Interviewer: An exposed loop proline sits at the heart of this site, on a cupin domain-containing protein from Pseudomonadota.

The target sequence is: MSPRPFPVTPPLGELHIPRPDDDGWMLLENTGGLRVYYLYQNADTGASIALLDFPAGAGIPVRHTHASNQFMYCLEGRYEYLEPHSLLLEPGHFYMNPKGHPHGPTRAPERALLLEIYDGPHYDEIPPYHTAQTVGKLSGGRP

The starting nanobody is: QVQLQESGGGLVQAGGSLRLSCAASGNTVSKYSDGWYRQAPGKEREFVAAIFLNGSTTYADSVKGRFTISRDNAKNTVYLQMNSLKPEDTAVYYCASDFGRYWGQGTQVTVSS

Modelled complex:
């Protein structure tokens, strides 16, 4: 699966409805099957909005930080942060990981769908669960 | 309640190999992942490798290409094959189940130059 070209800025005022079989879903192979669908990306700032679809048992296996604020809203299922405090997101829950704040590991005890928002670059360096093609914008200006 | 027991640590020369084993026992088998972490003197514990239920794996950059995690479901055991060892791999290695919900007591790996 090839990464979609970036940036894609949806035309103002148009409805976009991602479907499970759309070509736009990107698999992160090293997460137990997490799939990411970008709804919005700003190539200059690194800001983005995406859907995260975690199969049951998938997750991020390592404590990590982000280069910008990361906002998470649970749409379906359950998504668990294990550290620094055990925290369970259920539908309708909102949680914000501030820039530089260590968190994780995380897991989906059941299949989960989340809305993920970054207000800038995602990472300082490519973390072990990403590749250069999947990582989003780095704070140094490279994917 | 899950109990994890590591084995296979020891002293090895740089460039050598070791295989660590982690046997799980008790009433609960991992539902999410199994993994290896390590802690060197004076440093924080760091991630080494994980294997998920679907068989996919993740490795820290410092060990990619040298270490391999695997699982034998029949023996309820997870392995870490460590090749091309370097002095900076010296640490206590811990196995963990379900992203660190359960931890072993650790096994020392010492790599001499």

How do they meet?

Designer: Binder Phe47, Ala50, Phe52, Thr58 and Phe99 gather around that proline, target Pro61. Numbering runs sequentially along each chain, without an antibody scheme. Every structure and outcome here is computed from a predicted interface, and none is measured.

Interviewer: The first round swaps binder Phe52 to Tyr and Asn54 to Tyr, both in CDR2. Phe52 lies against target Asn30, Thr31, Gly32, Gly59 and Pro61, while Asn54 hydrogen-bonds to the Gly32 backbone. How does this stack up against the start?

Designer: Behind it in predicted binding, so the start remains the incumbent, our best design so far. No reliable pose emerges. The added bulk may crowd the target loop.

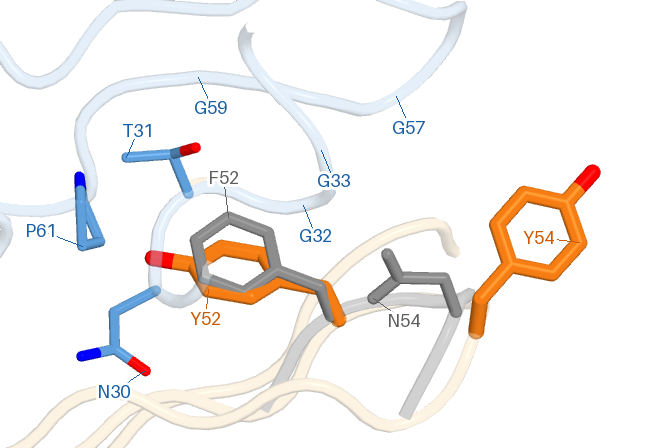
Phe52 to Tyr and Asn54 to Tyr are overlaid on the earlier pose near target Gly32 and Pro61, with old side chains gray, new ones orange and target residues blue. Dashes in these pictures mark polar contacts in a single prediction; a bond that most other predictions lack is treated as absent in the text.

Interviewer: What follows from binder Phe52 to Ala with Thr58 to Asp? Both touch target Asn30 and Pro61, and Thr58 hydrogen-bonds to the Asn30 backbone.

Designer: Reduced binding is predicted, with no dependable placement. Losing a ring or putting a charge beside the proline could each be responsible.

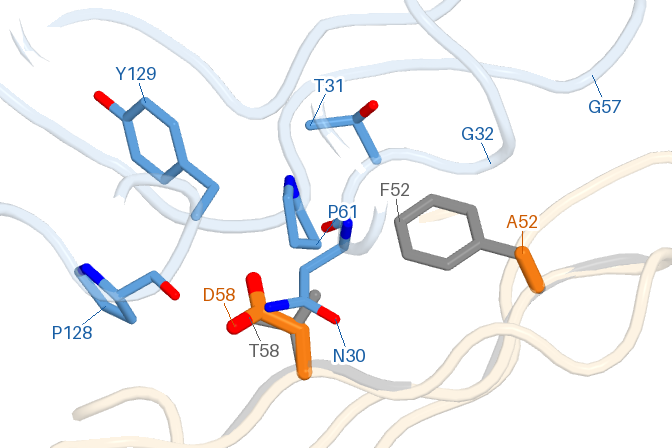
Phe52 to Ala and Thr58 to Asp are overlaid on the earlier pose near target Asn30, Pro61 and Pro128.

Interviewer: Take binder Phe52 to Ala with Asn54 to Lys, changing two neighbors of target Gly32. Tighter or looser?

Designer: Looser than the incumbent, as modelled. The new contacts are uncertain, but alanine covers little surface, and lysine is probably too long to reproduce asparagine's hydrogen bond.

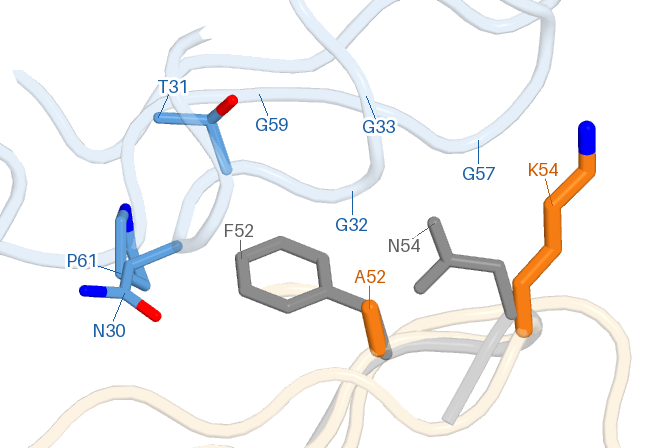
Phe52 to Ala and Asn54 to Lys are overlaid on the earlier pose near target Gly32 and Gly33.

Interviewer: In CDR3, binder Asp98 only grazes target Leu82 and Arg107. What do you expect Asp98 to Leu to do to binding?

Designer: Probably weaken it, and the prediction settles on no clear pose. An acid near Arg107 may offer an attraction that leucine cannot, even with little direct contact.

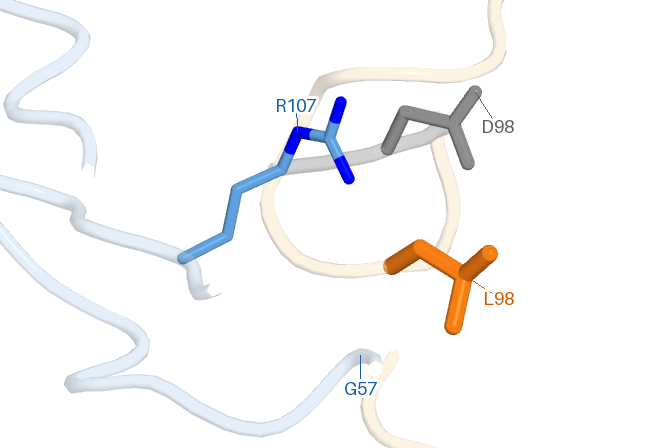
Asp98 to Leu is shown with target Gly57 and Arg107.

Interviewer: Binder Phe99 nestles among target Pro61, Leu82, Pro105 and Arg107. Where does Phe99 to Met stand against the incumbent?

Designer: Behind it in computed binding. Its placement is unresolved, though a flexible methionine plausibly fits those prolines less well than a flat, rigid ring.

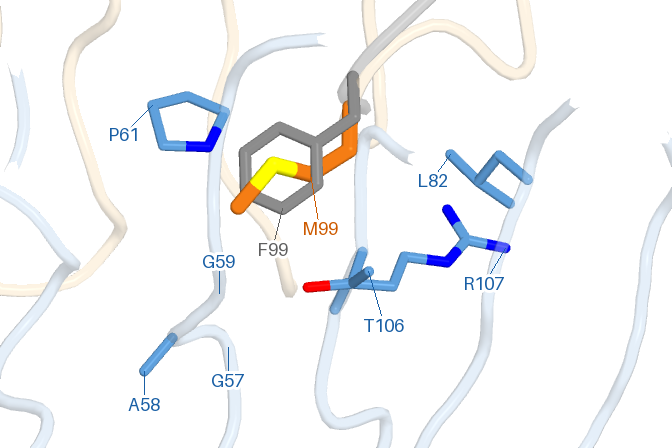
Phe99 to Met is shown with target Pro61, Leu82 and Arg107.

Interviewer: Now binder Tyr32 to Gly and Phe52 to Trp. Tyr32, in CDR1, rests on target Gly57, Arg107 and Pro109, while Phe52 spans the Asn30 loop and Pro61. What is the consequence?

Designer: Reduced predicted binding, without a trustworthy pose. Glycine removes a side chain and may loosen CDR1, while tryptophan may be too large. The pairing leaves the cause open.

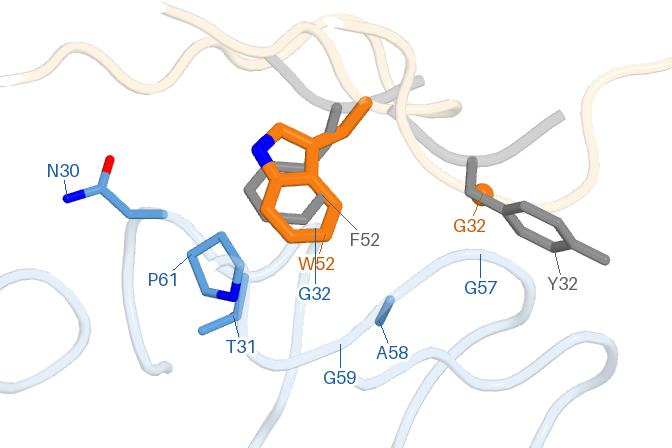
Phe52 to Trp and Tyr32 to Gly are shown with target Asn30, Gly57 and Pro61.

Interviewer: Binder Phe52 to Asp and Asp98 to Asn replace the ring on target Pro61 and the acid near target Arg107. Is the hold tighter or looser?

Designer: Looser, by prediction, and the contacts cannot be read with confidence. Burying a charge where the ring sits could be costly, as could neutralizing position 98.

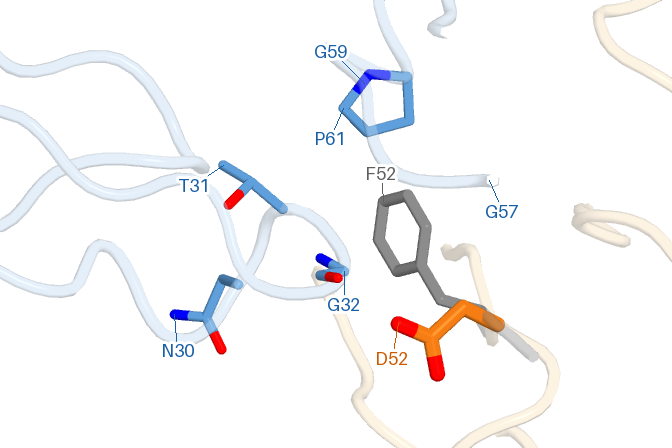
Phe52 to Asp is overlaid on the earlier pose near target Thr31 and Pro61.

Interviewer: What might binder Phe52 to Ala with Arg101 to Tyr do? Phe52 covers target Pro61, and Arg101, in CDR3, sits near another positive charge, target Arg107.

Designer: Probably weaken binding, according to the model, which finds no firm pose. Any relief from repulsion may be outweighed by losing the ring at 52.

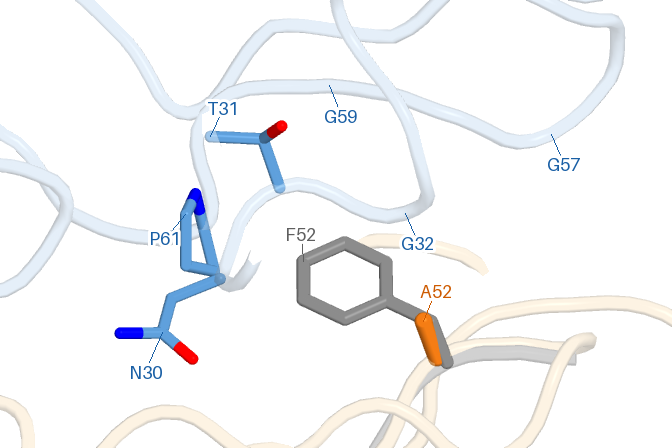
Phe52 to Ala is overlaid on the earlier pose near target Asn30 and Pro61.

Interviewer: How does binder Phe52 to Leu with Ser56 to Thr compare? Both original residues meet target Gly32, the serine through a hydrogen bond to its backbone.

Designer: It falls behind in predicted binding, so the start is still the incumbent. The geometry is uncertain. Leucine lacks a flat face, and threonine's extra methyl might disturb the turn.

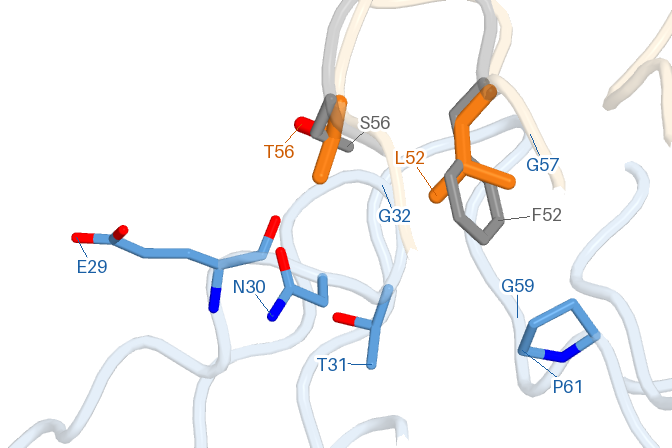
Phe52 to Leu and Ser56 to Thr are overlaid on the earlier pose near target Glu29, Gly32 and Pro61.

Interviewer: Binder Asp34, in CDR1, has no consistent target contact. What comes of Asp34 to Asn?

Designer: Enhanced predicted binding, making this the incumbent. Asn34 has no consistent contact either. Elsewhere, binder Leu53 picks up target Ala56, while binder Ser56 loses its bond to Gly32 and binder Thr58 leaves Pro61. These contacts do not explain the gain, though removing a charge may let the loops settle differently.

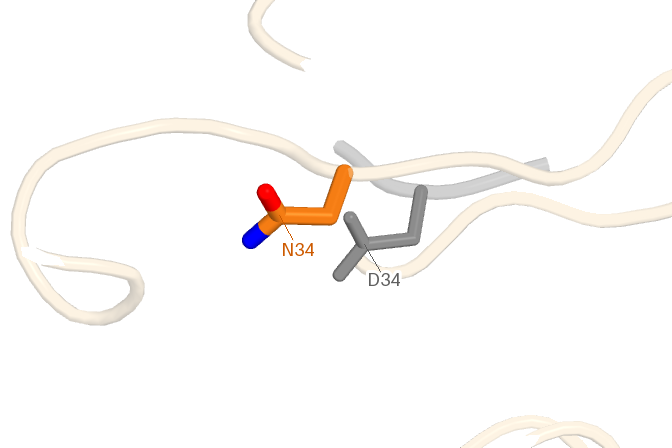
Asp34 to Asn is shown with no target residue close enough to draw.

Interviewer: With Asn34 carried forward, binder Phe52 touches target Asn30, Thr31, Gly32 and Pro61. Does Phe52 to Leu alone bind more tightly or more loosely?

Designer: Far more loosely, the prediction says, with no convincing pose. This isolates position 52 and suggests that being hydrophobic is insufficient. Phenylalanine's particular size and shape seem to matter.

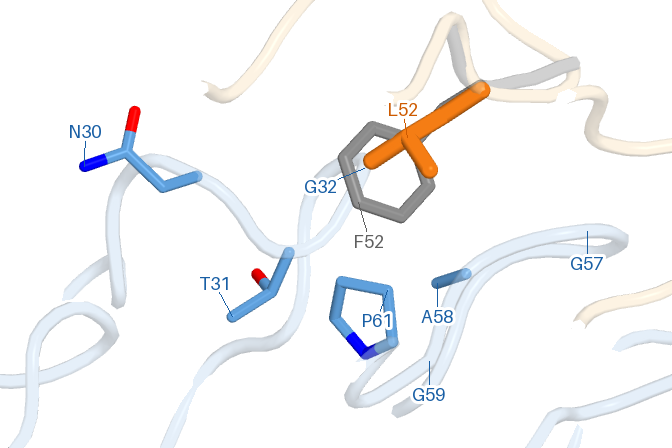
Phe52 to Leu is overlaid on the earlier pose near target Thr31, Gly32 and Pro61.

Interviewer: In this incumbent, binder Thr58 touches target Asn30, and binder Asp98 forms a salt bridge with target Arg107. What do you expect from Thr58 to Val with Asp98 to Asn?

Designer: Much weaker predicted binding. No placement is reliable, but a neutral amide cannot keep that salt bridge. That is a plausible cause, although this round does not separate the swaps.

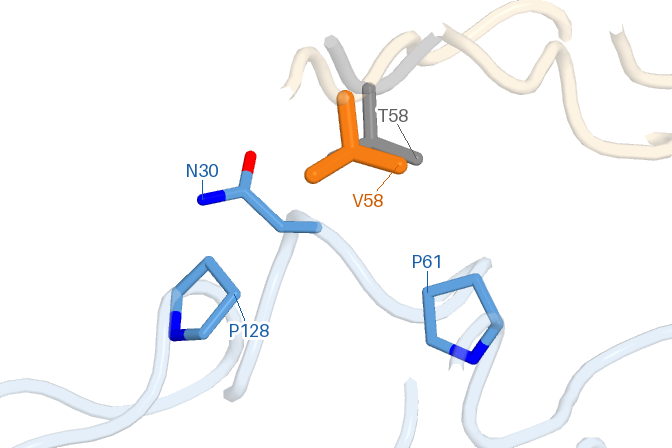
Thr58 to Val is shown with target Asn30, Pro61 and Pro128.

Interviewer: Binder Asn54 rests on target Gly32 and bonds to its backbone. How does Asn54 to Asp stack up?

Designer: Far behind the incumbent in modelled binding, with its pose unresolved. Aspartate has nearly the same shape, but its side chain cannot donate a hydrogen bond, and its charge may repel a backbone carbonyl.

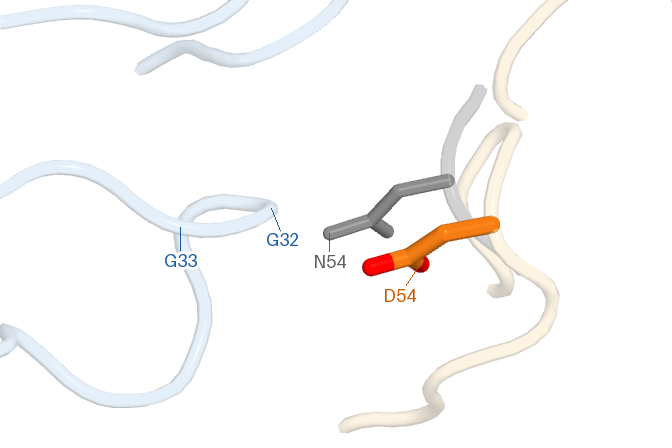
Asn54 to Asp is shown with target Gly32 and Gly33.

Interviewer: Consider binder Leu53 to Asp and Phe99 to Leu. Leu53 contacts target Ala56 and Gly57, and Phe99 contacts target Gly59, Pro61, Pro105 and Arg107. What is the effect?

Designer: Greatly reduced binding is predicted, and the new contacts are unclear. Either a charge against an uncharged stretch of target or the loss of an aromatic face could account for it.

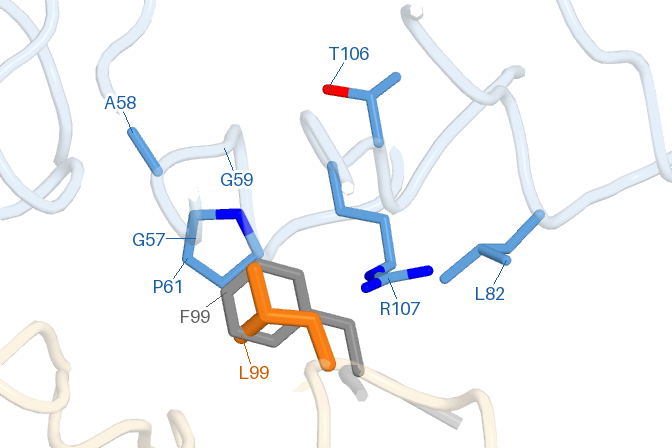
Phe99 to Leu is shown with target Gly59, Pro61 and Arg107.

Interviewer: Binder Phe52 to Asn puts an amide where the ring meets the target's Asn30 loop and Pro61. Tighter or looser?

Designer: Much looser, as computed, and without a secure pose. A small polar group probably cannot cover the surface that phenylalanine spans between these two loops.

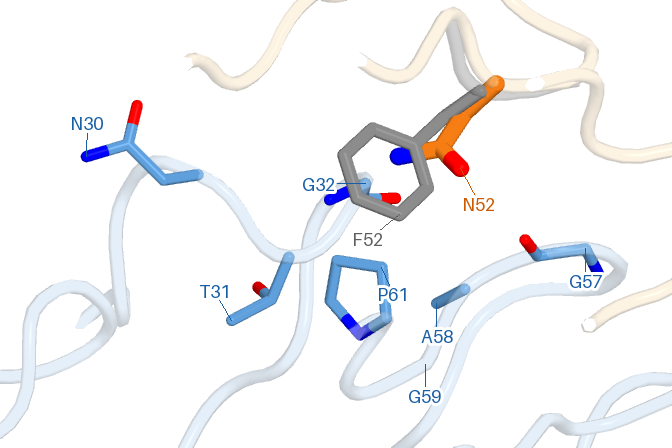
Phe52 to Asn is overlaid on the earlier pose near target Asn30 and Pro61.

Interviewer: Binder Ala50 sits against target Pro61, and binder Asp98 pairs with target Arg107. What would Ala50 to Lys with Asp98 to Ser do to binding?

Designer: Probably weaken it greatly, and the prediction offers no credible arrangement. Lysine may not fit beside the proline, and serine gives up the charge pair. The Asn34 design stays the incumbent.

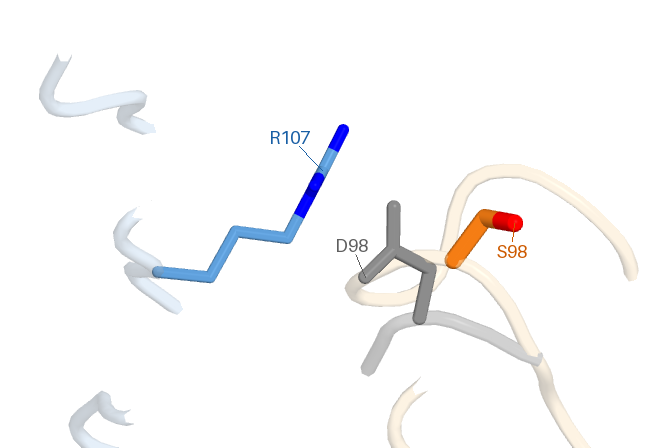
Asp98 to Ser is overlaid on the earlier pose beside target Arg107.

Interviewer: Next come binder Thr58 to Val and Arg101 to Glu. Thr58 touches target Asn30. Arg101 forms a salt bridge with target Glu80 but lies near target Arg107. Where does this variant stand?

Designer: Ahead in predicted binding, so both swaps enter the incumbent. Val58 touches target Asn30, Pro61 and Pro128. Glu101 lies against Arg107 and forms a salt bridge with it, at the price of a like charge near Glu80. Binder Tyr37 also reaches target Pro105. Nonpolar packing and the new charge pair may both help, but neither is isolated. Since valine is tolerated here, Asp98 to Asn looks the likelier cause of the earlier loss with Val58.

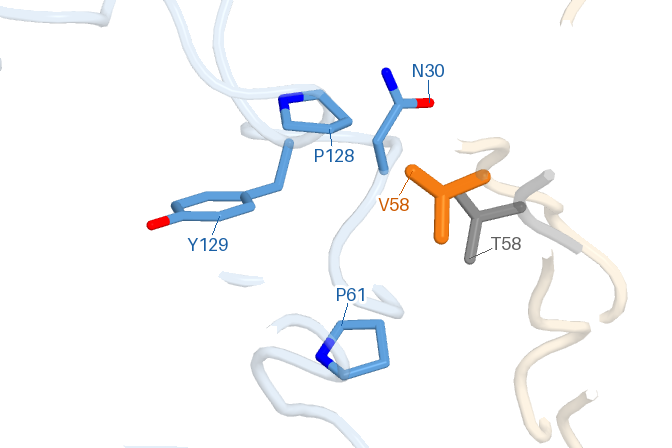
Thr58 to Val is shown with target Asn30, Pro61, Pro128 and Tyr129.

Interviewer: Binder Ser33 hydrogen-bonds to the backbone of target Gly57, and binder Leu53 now only brushes Ala56 and Gly57. What follows from Ser33 to Ala with Leu53 to Pro?

Designer: Enhanced binding in the model, and both are kept. Ala33 gives up the hydrogen bond and scarcely reaches Gly57, while Pro53 settles against it. Binder Val58 adds target Tyr129, though binder Tyr37 and Glu101 lose their packing on Pro105 and Arg107, respectively. Proline may stiffen CDR2 in a useful shape, but the credit belongs to the pair.

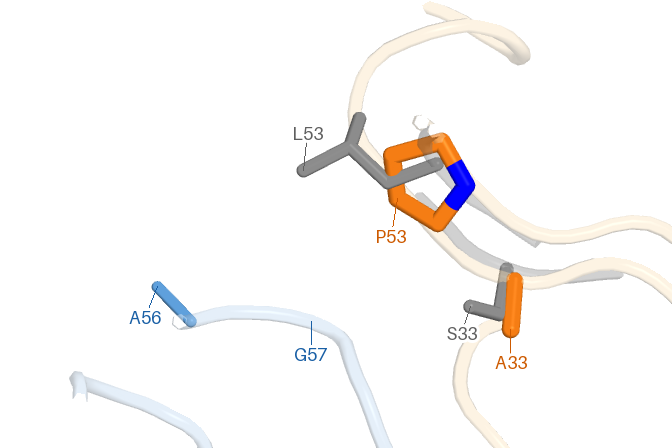
Leu53 to Pro and Ser33 to Ala are shown with target Ala56 and Gly57.

Interviewer: Which design is best overall?

Designer: That one, carrying Ser33 to Ala, Asp34 to Asn, Leu53 to Pro, Thr58 to Val and Arg101 to Glu. Its predicted binding is far better than the start's, with moderate confidence in the interface.

Its sequence is: QVQLQESGGGLVQAGGSLRLSCAASGNTVSKYANGWYRQAPGKEREFVAAIFPNGSTVYADSVKGRFTISRDNAKNTVYLQMNSLKPEDTAVYYCASDFGEYWGQGTQVTVSS

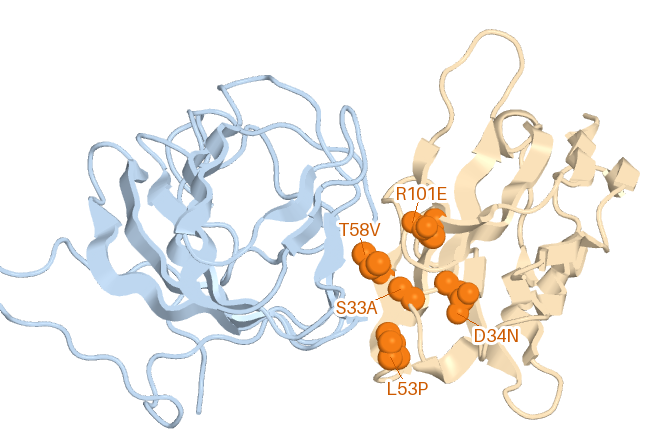
The whole final complex shows the target in pale blue and the binder in pale orange, with side chains that differ from the start as orange spheres.

Interviewer: What does this target want from a binder?

Designer: The predictions favor a close nonpolar fit around target Pro61, with phenylalanine at binder positions 52 and 99, supported by Phe47, a small Ala50 and Val58. They favor the amide of binder Asn54 against the target Gly32 backbone, and acids facing target Arg107, with firmer evidence for binder Asp98 than for Glu101.

In the binder's framework, Tyr37 bonds to the Pro61 backbone, and Glu44 and Arg45 pair with target Arg63 and Glu83, though no swap tests these. Neutral Asn34 is preferred to aspartate, and Ala33 and Pro53 are favored together.

The predictions argue against replacing either phenylalanine at 52 or 99, even with another hydrophobic residue, against removing the acid at 98, and against adding one at 54. New charges at 50, 53 and 58 also look unpromising, although those appear only in paired swaps.